The starting design was a minibinder of 86 residues, set against an SGNH hydrolase-type esterase domain-containing protein from Blumeria.

Target: MSPATVNSEVTHLPKIINILCFGDSLTEGFTSTKVPDHPYATSLQAVLAKRLASHVVSVQVQGLGGDKVTGNFLMRMKALCESACSVDFAVILGGTNDLISNQQTRDIWPVLKNVWEIPLACSSTVLALTIPECGLATPQVNAEREALNSLIRNHHSENFHVFDLSEAMPYWEIPTDQRRLLWADTIHFSEKGYDLVGAMIADQLASIIEALPNSTEIKEDYEKVEL

Starting binder: MTEAEKKQAAFYVELLQQYLREEAELLDLSYDDVVKEVVARFKEYLGEDFDLGQFEPEDYNSAEEIIEVFLAHPDVGEKFMSFLTR

Computed backbone of the complex, before any changes:
Amino acid sequence: MSPATVNSEVTHLPKIINILCFGDSLTEGFTSTKVPDHPYATSLQAVLAKRLASHVVSVQVQGLGGDKVTGNFLMRMKALCESACSVDFAVILGGTNDLISNQQTRDIWPVLKNVWEIPLACSSTVLALTIPECGLATPQVNAEREALNSLIRNHHSENFHVFDLSEAMPYWEIPTDQRRLLWADTIHFSEKGYDLVGAMIADQLASIIEALPNSTEIKEDYEKVEL
Amino acid sequence: MTEAEKKQAAFYVELLQQYLREEAELLDLSYDDVVKEVVARFKEYLGEDFDLGQFEPEDYNSAEEIIEVFLAHPDVGEKFMSFLTR
């Protein structure tokens, strides 16, 4: 280590980043009943760990197929925070199943905000994902998805960030041959689709982490201790 | 049917029609083949304890026939959505 390094006993303990991936089947990683789930969390962990060589990246997958924001999200999130599991980042995706069940933005949005508040109150940083497009839609469903996504994009709170998954995975604009590569059915991503999503989320998390003052404060704290 | 039930049925009719069209495009299947595939998958999902009568892949060749089954069974729309969101 260089002469400007921190004390060796502290530097051999890598920082652990605990990431919760929470949602429905799009978090669970469903592609078909004939193969194991392929969550985006797998590529998220691999890409982020490579970007953050001084950290250990631990990912917990908490998807429940078919679940709705207005269904079990609140109960499930409360249970996770009560388990005393340390969560640094909560990546939260929900609303697809609500929308395709003819539910309205005005009924989903208040509940979704309450779901985010649970990990925020437990000192977690939230990364909220906008709701991706899917082929299981009507003009009404699409309008409600865009209304809800506008609310998500424009929401601002301390330790709250948005990744615009809807823009990043534009189901209707992607050429058909690429769509067939990235989606397994009209709702669910393929394994390649989930891997692409996970890599993009990893890049977003890396940017959030690199912008934190802790990297500067950590160096300053070690230098102060040496004094 | 109540006005609310009519609106919900109309929602599922439109959604199913769009679903079948897009699923055929995505899976690169003919319309007849996607209808049969969806019927087979839905019947597999429902299992032996839920009987839709004539919901056999060979017996249904159109979205209209599937929609008629949905309307004949009051909770079919909810079960179909559960199947799609699995």
């Amino acid at each position: 280590m260089s002469p400007a390094t921190v004390n060796s006993e502290v530097t051999h303990l890598p920082k652990i980043i605990n990431i919760l991936c929470f949602g429905d089947s799009l978090t669970e990683g469903f592609t078909s009943t004939k193969v194991p789930d392929h969550p985006y969390a797998t590529s998220l962990q691999a890409v982020l760990a490579k970007r953050l060589a001084s950290h250990v990246v631990s990912v917990q997958v908490q998807g429940l197929g078919g679940d709705k924001v207005t269904g079990n999200f609140l109960m499930r999130m409360k249970a996770l925070c009560e388990s005393a599991c340390s969560v640094d980042f909560a990546v939260i995706l929900g609303g697809t199943n609500d929308l395709i069940s003819n539910q309205q933005t005005r009924d989903i949005w208040p509940v979704l905000k309450n779901v985010w508040e649970i990990p925020l109150a437990c000192s977690s940083t939230v990364l909220a994902l906008t709701i991706p497009e899917c082929g299981l839609a009507t003009p009404q469903v699409n309008a409600e998805r865009e209304a809800l996504n506008s609310l998500i994009r424009n929401h601002h709170s301390e330790n709250f960030h948005v990744f615009d998954l809807s823009e990043a995975m534009p189901y209707w604009e992607i050429p058909t041959d690429q769509r067939r590569l990235l989606w397994a059915d009209t709702i669910h991503f393929s394994e390649k689709g989930y891997d692409l999503v996970g890599a993009m989320i990893a890049d977003q998390l890396a940017s959030i982490i690199e912008a934190l003052p802790n990297s500067t404060e950590i160096k300053e704290d070690y230098e102060k201790v040496e004094l | 049917m109540t006005e609310a039930e009519k609106k919900q049925a109309a929602f599922y009719v439109e959604l199913l029609q769009q679903y079948l069209r897009e699923e055929a495009e995505l899976l690169d299947l003919s319309y007849d083949d996607v209808v049969k595939e969806v019927v087979a998958r839905f019947k597999e999902y429902l299992g032996e304890d839920f009987d839709l009568g004539q919901f056999e892949p060979e017996d249904y060749n159109s979205a209209e026939e599937i929609i008629e089954v949905f309307l004949a069974h009051p909770d079919v729309g909810e079960k179909f959505m559960s199947f799609l969101t699995r």

This account deals in computed structures and predicted binding; nothing was measured.

The binder's first helix made most of the interface. Phe11, Leu15 and Tyr19 lay along a largely nonpolar target surface including Ile100, Leu136 and Val141. Farther along, Glu23, Leu26 and Asp28 met the target's stretch from Arg179 to Thr186. The binder's fourth helix also reached target Ile100 and Leu136.

## Variant 1

Tyr12 went to Phe and Glu22 to Ala. Tyr12 had no lasting contact, while Glu22 lay against target Gly135, Trp172 and Thr186. The binder bearing both swaps was predicted to engage the target far more tightly than the start, and became the running best.

Ala22 kept those neighbors, and Phe12 grazed target Ile100. Binder Gln18 gained a hydrogen bond to target Gly135's backbone, and Glu25 a salt bridge to target Arg179. Removing a crowded charge may have let the helix settle, though neither swap was tested alone.

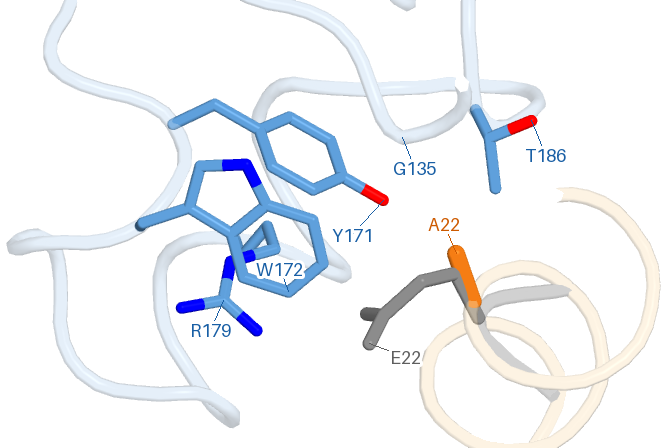
Glu22 to Ala near target Gly135, Trp172 and Thr186, with the old side chain gray, the new one orange and target residues blue. Only one of the repeated predictions is pictured each time, with dashes for its possible hydrogen bonds; some don't hold up in repeat predictions, and the text doesn't count them.

## Variant 2

Glu23, hydrogen-bonded to target Thr186, went to Trp. Leu26, nestled among target Arg179, Arg180, Trp183, Asp185 and Thr186, went to Gly. Relative to the running best, the pair seemed to strongly disfavor modelled complex formation.

No reliable placement emerged. Glycine probably emptied the niche and loosened the helix, while tryptophan could not reproduce the carboxylate's bonds.

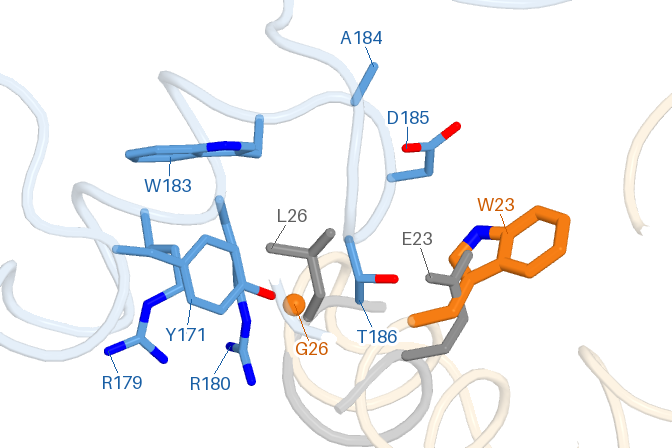
Leu26 to Gly and Glu23 to Trp, laid onto the earlier pose near target Arg180 and Thr186.

## Variant 3

Glu14 and Leu15 each went to Ser, Gln18 to Ile and Leu84 to Met. All but Leu84 had firm contacts within target Gly135 to Thr138; Leu15 also covered target Ile100, and Leu84 brushed target Leu136. All told, this variant was expected to bind much more weakly.

Both serines made only faint contact. Ile18 and Met84 leaned on target Leu136, but position 18's hydrogen bond disappeared. Losing that bond and leucine's nonpolar cover plausibly outweighed the new packing.

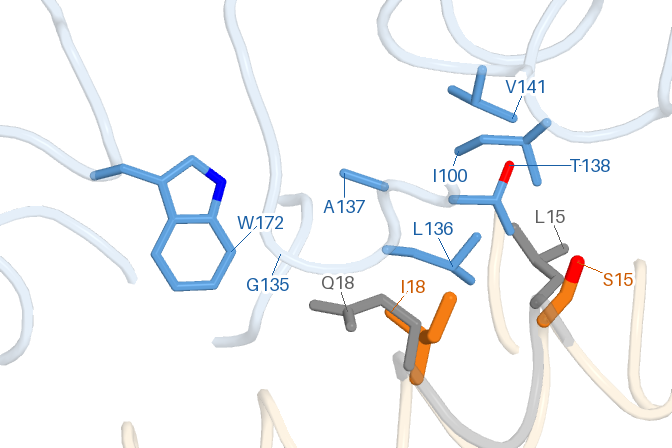
Gln18 to Ile and Leu15 to Ser near target Ile100, Gly135 and Leu136.

## Variant 4

Leu26, in its niche beside target Arg180, went to Ile, and Glu44, skimming target Thr33 and Lys34, went to Leu. The resulting binder was predicted to engage about as tightly as the running best, and was not kept.

Ile26 met target Tyr171, Arg179 and Asp185, while Leu44 stayed peripheral. A similarly sized aliphatic group apparently sufficed at 26.

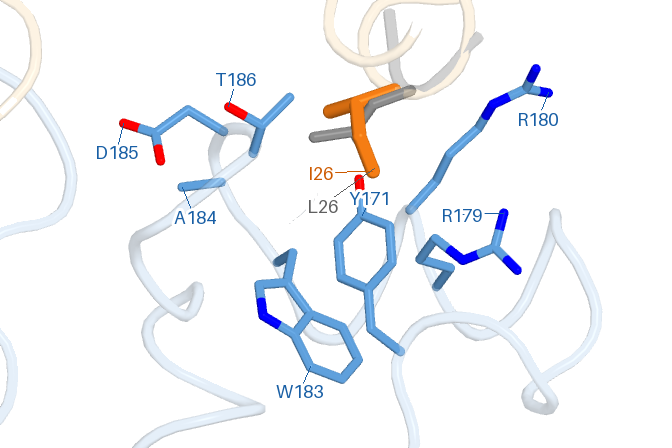
Leu26 to Ile near target Tyr171, Arg179 and Asp185.

## Variant 5

Phe11 went to Asn and Arg86 to Leu. Phe11 had covered target Ile100, Asn102, Gln140 and Val141, and Arg86 had rested on target Phe30. Relative to the running best, these swaps appeared to heavily disfavor the modelled complex.

Asn11 merely grazed target Asn102, whereas Leu86 retained Phe30 and added a backbone hydrogen bond to target Ser25. The missing aromatic ring was the likelier cause.

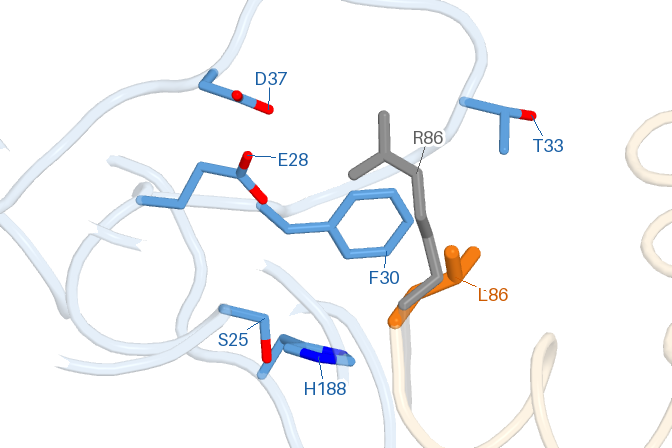
Arg86 to Leu near target Ser25 and Phe30.

## Variant 6

Gln17 went to Lys, and Leu27, Glu78 and Arg86 each to Gln. Only Arg86 had a steady partner, target Phe30. Overall, the variant was predicted to bind more strongly, and all four swaps entered the running best.

Gln27 hydrogen-bonded to target Ala184's backbone. Gln78 brushed target Lys68 and Ser101, Gln86 brushed target Phe30 and His188, and Lys17 stayed clear. The added bond at the interface's edge may have helped, but its share could not be separated.

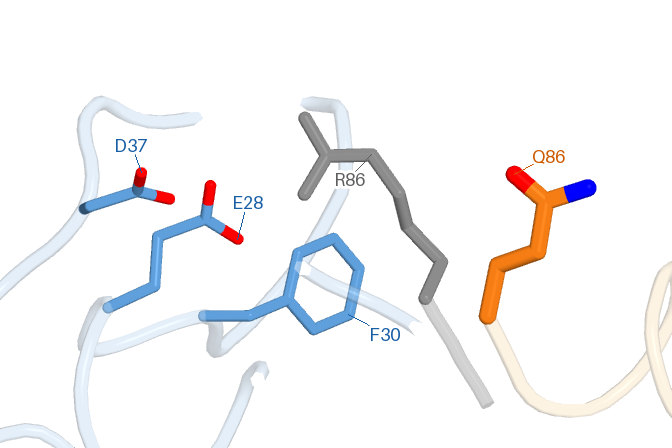
Arg86 to Gln near target Glu28, Phe30 and Asp37.

## Variant 7

Glu14 went to Asp, Leu15 to Val, Ala22 to Met and Glu23 to Asp. Position 14 had grazed target Thr138, 15 had covered target Ile100 and Leu136, and 22 and 23 had adjoined target Thr186. This binder was expected to engage far less tightly than the running best.

Its position was unresolved. The shortened side chains may have fallen short while methionine crowded the close approach at 22.

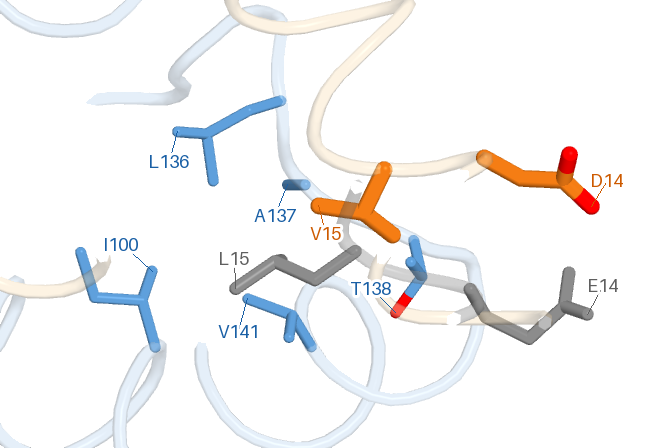
Leu15 to Val and Glu14 to Asp, laid onto the earlier pose near target Ile100, Leu136 and Thr138.

## Variant 8

Phe11 went to His, Leu15 to Ile, Gln18 to Tyr and Leu26 to Thr. The originals had met target Val141, Ile100, Gly135 and Arg180, respectively, among others. Against the running best, the set seemed to sharply disfavor predicted association.

No trustworthy complex formed. More polar residues at 11 and 26 probably weakened packing at both ends of the helix.

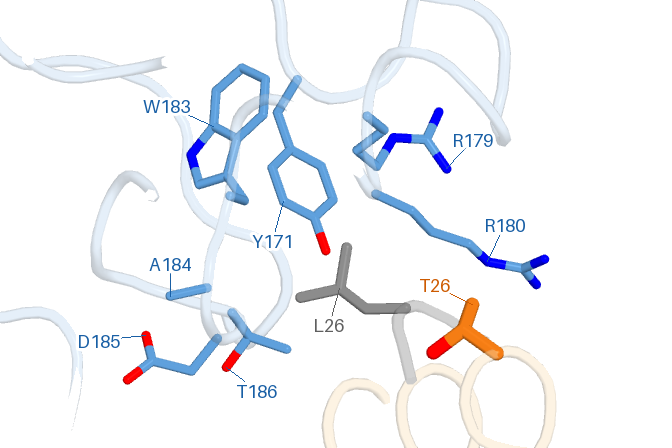
Leu26 to Thr, laid onto the earlier pose near target Arg179, Arg180 and Trp183.

## Variant 9

Glu14 went to Pro, Leu15 to Asp, Tyr19 to Ala and Leu26 to Phe. Glu14 had skimmed target Thr138, Leu15 and Tyr19 had shared target Leu136, and Leu26 had filled its niche. Altogether, predicted binding was much weaker.

The pose was uncertain. Proline tends to disrupt helices, and aspartate suits a nonpolar patch poorly, so little could be concluded about Phe26.

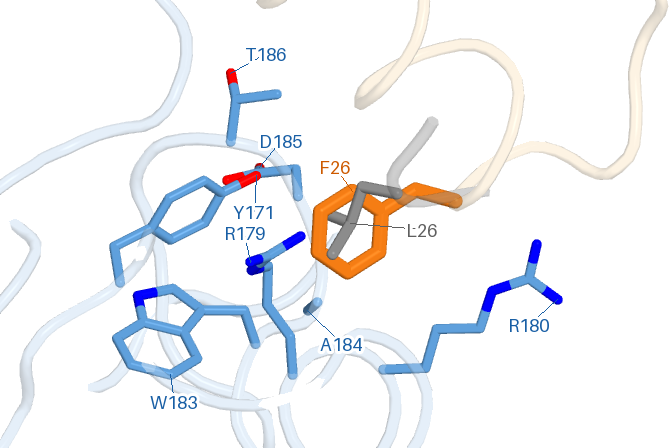
Leu26 to Phe near target Arg179, Arg180 and Trp183.

## Variant 10

Gln8, lightly contacting target Asn102, went to Asp, and Gly47, without a partner, went to Lys. The binder was computed to engage about as tightly as the running best, which stood.

Asp8 hydrogen-bonded to target Asn102, and Lys47 found no partner. A bond at this edge may only have replaced one with water.

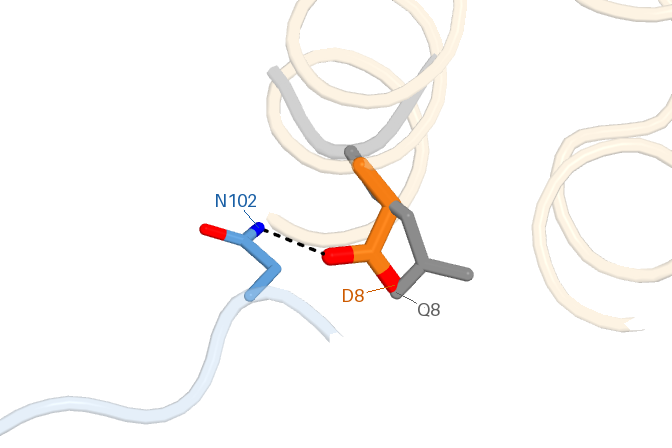
Gln8 to Asp beside target Asn102.

## Variant 11

Glu14, grazing target Thr138, went to Ala, and Phe55, in a loop without target contacts, went to Tyr. Relative to the running best, the pair seemed to greatly disfavor the modelled complex.

The binder adopted a different pose, with neither new residue holding the target. The contacts did not explain the shift.

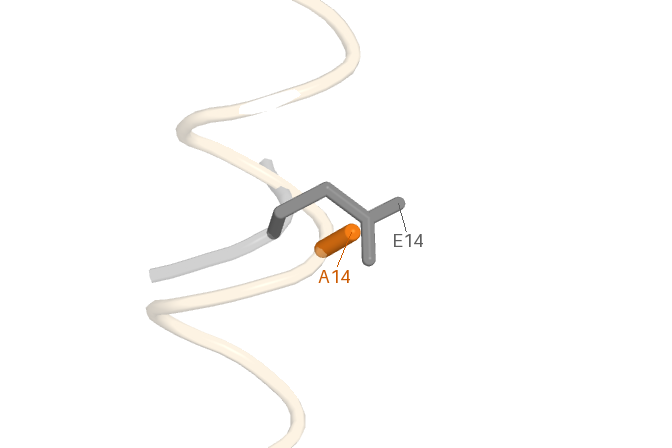
Glu14 to Ala, with the old binder laid onto the new pose and no target residue close enough to draw.

## Variant 12

Phe12 went to Ala, Gln18 to Thr, Ala22 to Asn and Glu25 to Gln. Phe12 had lain against target Ser101, Gln18 and Ala22 had met target Gly135, and Glu25 had paired with target Arg179. All told, the variant was expected to bind far more weakly.

It had no dependable placement. Losing the salt bridge and Gln18's reach, or enlarging position 22, could each have contributed.

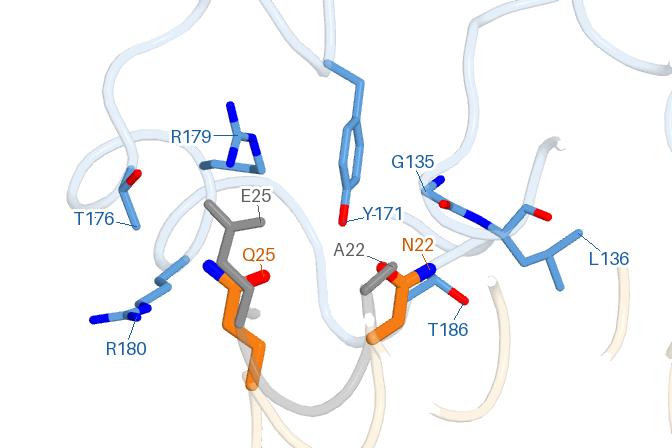
Glu25 to Gln and Ala22 to Asn, laid onto the earlier pose near target Gly135, Arg179 and Thr186.

## Variant 13

Lys43 went to Arg and Leu71 to Lys; neither had held the target. Predicted engagement roughly matched the running best, and the swaps were dropped.

Neither replacement made steady contact, which probably explained the tolerance despite small rearrangements elsewhere.

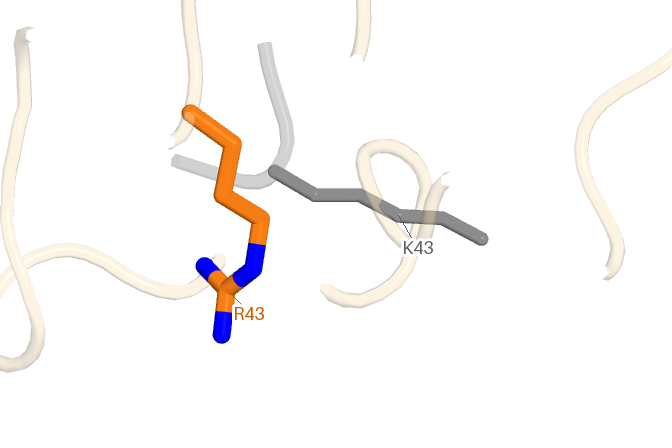
Lys43 to Arg, with no target residue close enough to draw.

## Variant 14

Gln8 went to Leu, Gln18 to Arg, Ala22 to Leu and Leu26 to Tyr. Their target neighbors had included Asn102, Gly135, Thr186 and Arg180, respectively. Compared with the running best, the set appeared to strongly disfavor predicted complex formation.

No convincing arrangement was found. Added bulk at 18, 22 and 26 may have held the helix off the surface.

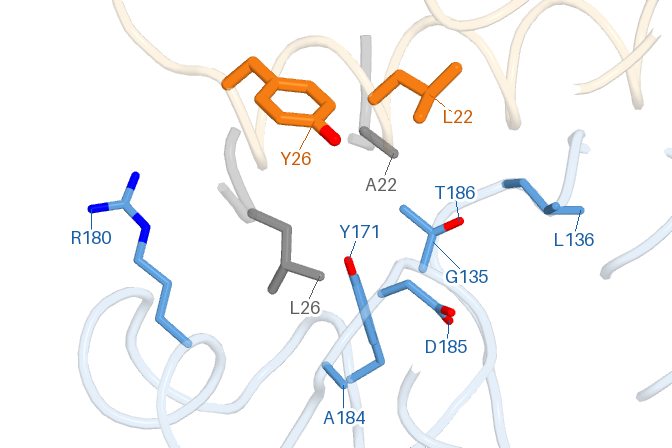
Leu26 to Tyr and Ala22 to Leu, laid onto the earlier pose near target Gly135, Arg180 and Thr186.

## Variant 15

Ala22 went to Glu, Gln27 to Leu, Gln78 to Glu and Gln86 to Arg, all starting identities. Ala22 had adjoined target Gly135 and Thr186, Gln27 had bonded to target Ala184, and the others had made light contacts. Taken together, predicted binding was much weaker.

The pose was unreliable. Binder Phe12 and Lys17 remained, suggesting that they could not sustain the earlier gains by themselves.

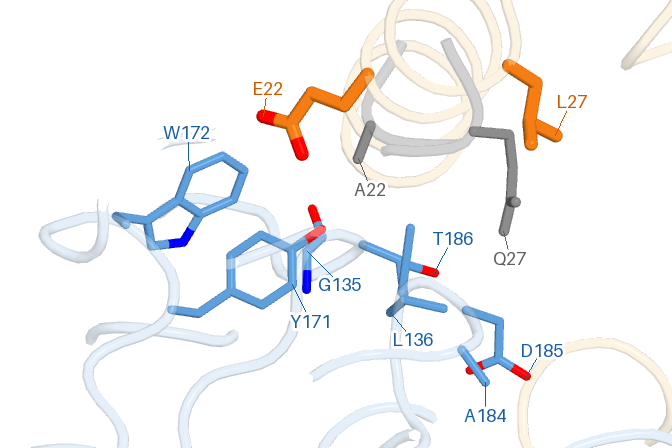
Ala22 to Glu and Gln27 to Leu, laid onto the earlier pose near target Gly135, Ala184 and Thr186.

## Variant 16

Glu14 went to Met, Leu15 to Ile, Glu23 to Leu and Asp28 to Glu. The first three had met target Thr138, Leu136 and Thr186, respectively, and Asp28 had formed a salt bridge with target Arg180. This binder was predicted to engage far less tightly than the running best.

It could not be placed with confidence. Altered branching at 15 or lost polarity at 23 might have mattered.

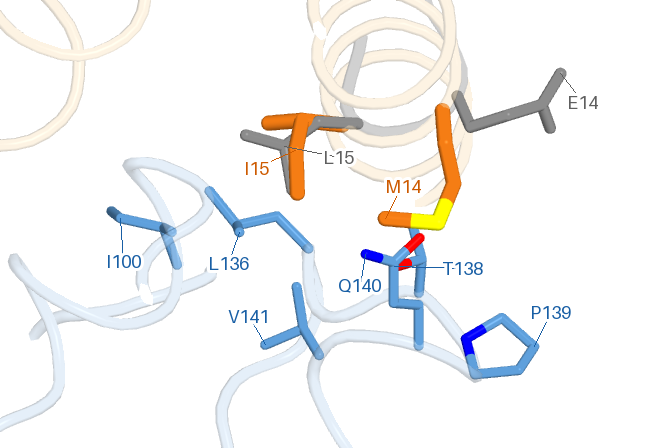
Leu15 to Ile and Glu14 to Met, laid onto the earlier pose near target Ile100, Leu136 and Thr138.

## Variant 17

Ala4, without a partner, went to Glu, and Gln78, brushing target Lys68 and Ser101, went to Asp. Relative to the running best, the pair seemed to disfavor the modelled complex.

Neither acid held the target, and binder Thr85 lost contact with target Ile187. Asp78 may have been too short, but the contacts offered no firm explanation.

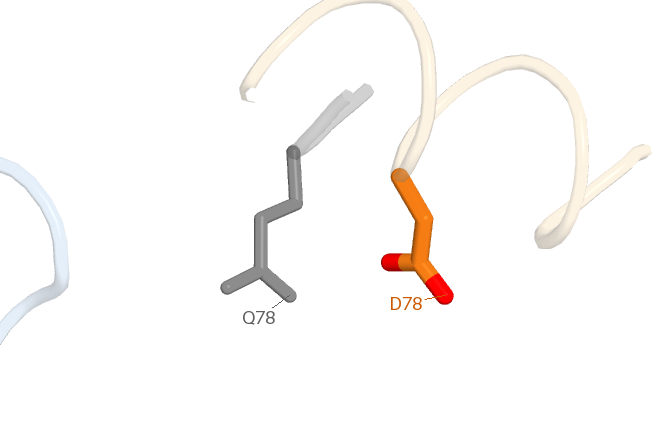
Gln78 to Asp, with the old binder laid onto the new pose and no target residue close enough to draw.

## The final design

Variant 6 was best overall, with a confidently modelled interface and far stronger predicted binding than the start. It carried Tyr12 to Phe, Gln17 to Lys, Glu22 to Ala, Leu27 to Gln, Glu78 to Gln and Arg86 to Gln.

Final binder: MTEAEKKQAAFFVELLKQYLRAEAELQDLSYDDVVKEVVARFKEYLGEDFDLGQFEPEDYNSAEEIIEVFLAHPDVGQKFMSFLTQ

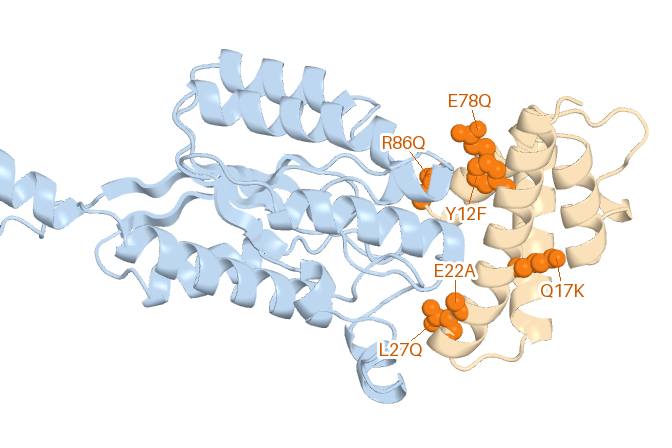
The final complex, target pale blue and binder pale orange, with side chains that differ from the start as orange spheres.

## What the target wants

Because swaps always came in groups, individual preferences remained inferences. The predictions favored a helix laying large hydrophobic residues (Phe11, Leu15, Tyr19) across target Ile100, Leu136 and Val141, with Phe12 beside target Ser101. They favored a small residue at 22, close to target Gly135, and Leu or Ile at 26, beside target Arg179. Binder Thr85 added support against target Leu136 and Ile187.

Around that core, they favored Gln18 and Gln27 bonding to the target backbone at Gly135 and Ala184, Glu23 against target Thr186, and acidic Glu25 and Asp28 paired with target Arg179 and Arg180.

They disfavored combinations that shrank the hydrophobic anchors or made them polar, enlarged position 22, or put proline or glycine into the contacting helix. Every variant replacing binder Glu14 also fared poorly, although its light contact did not show why.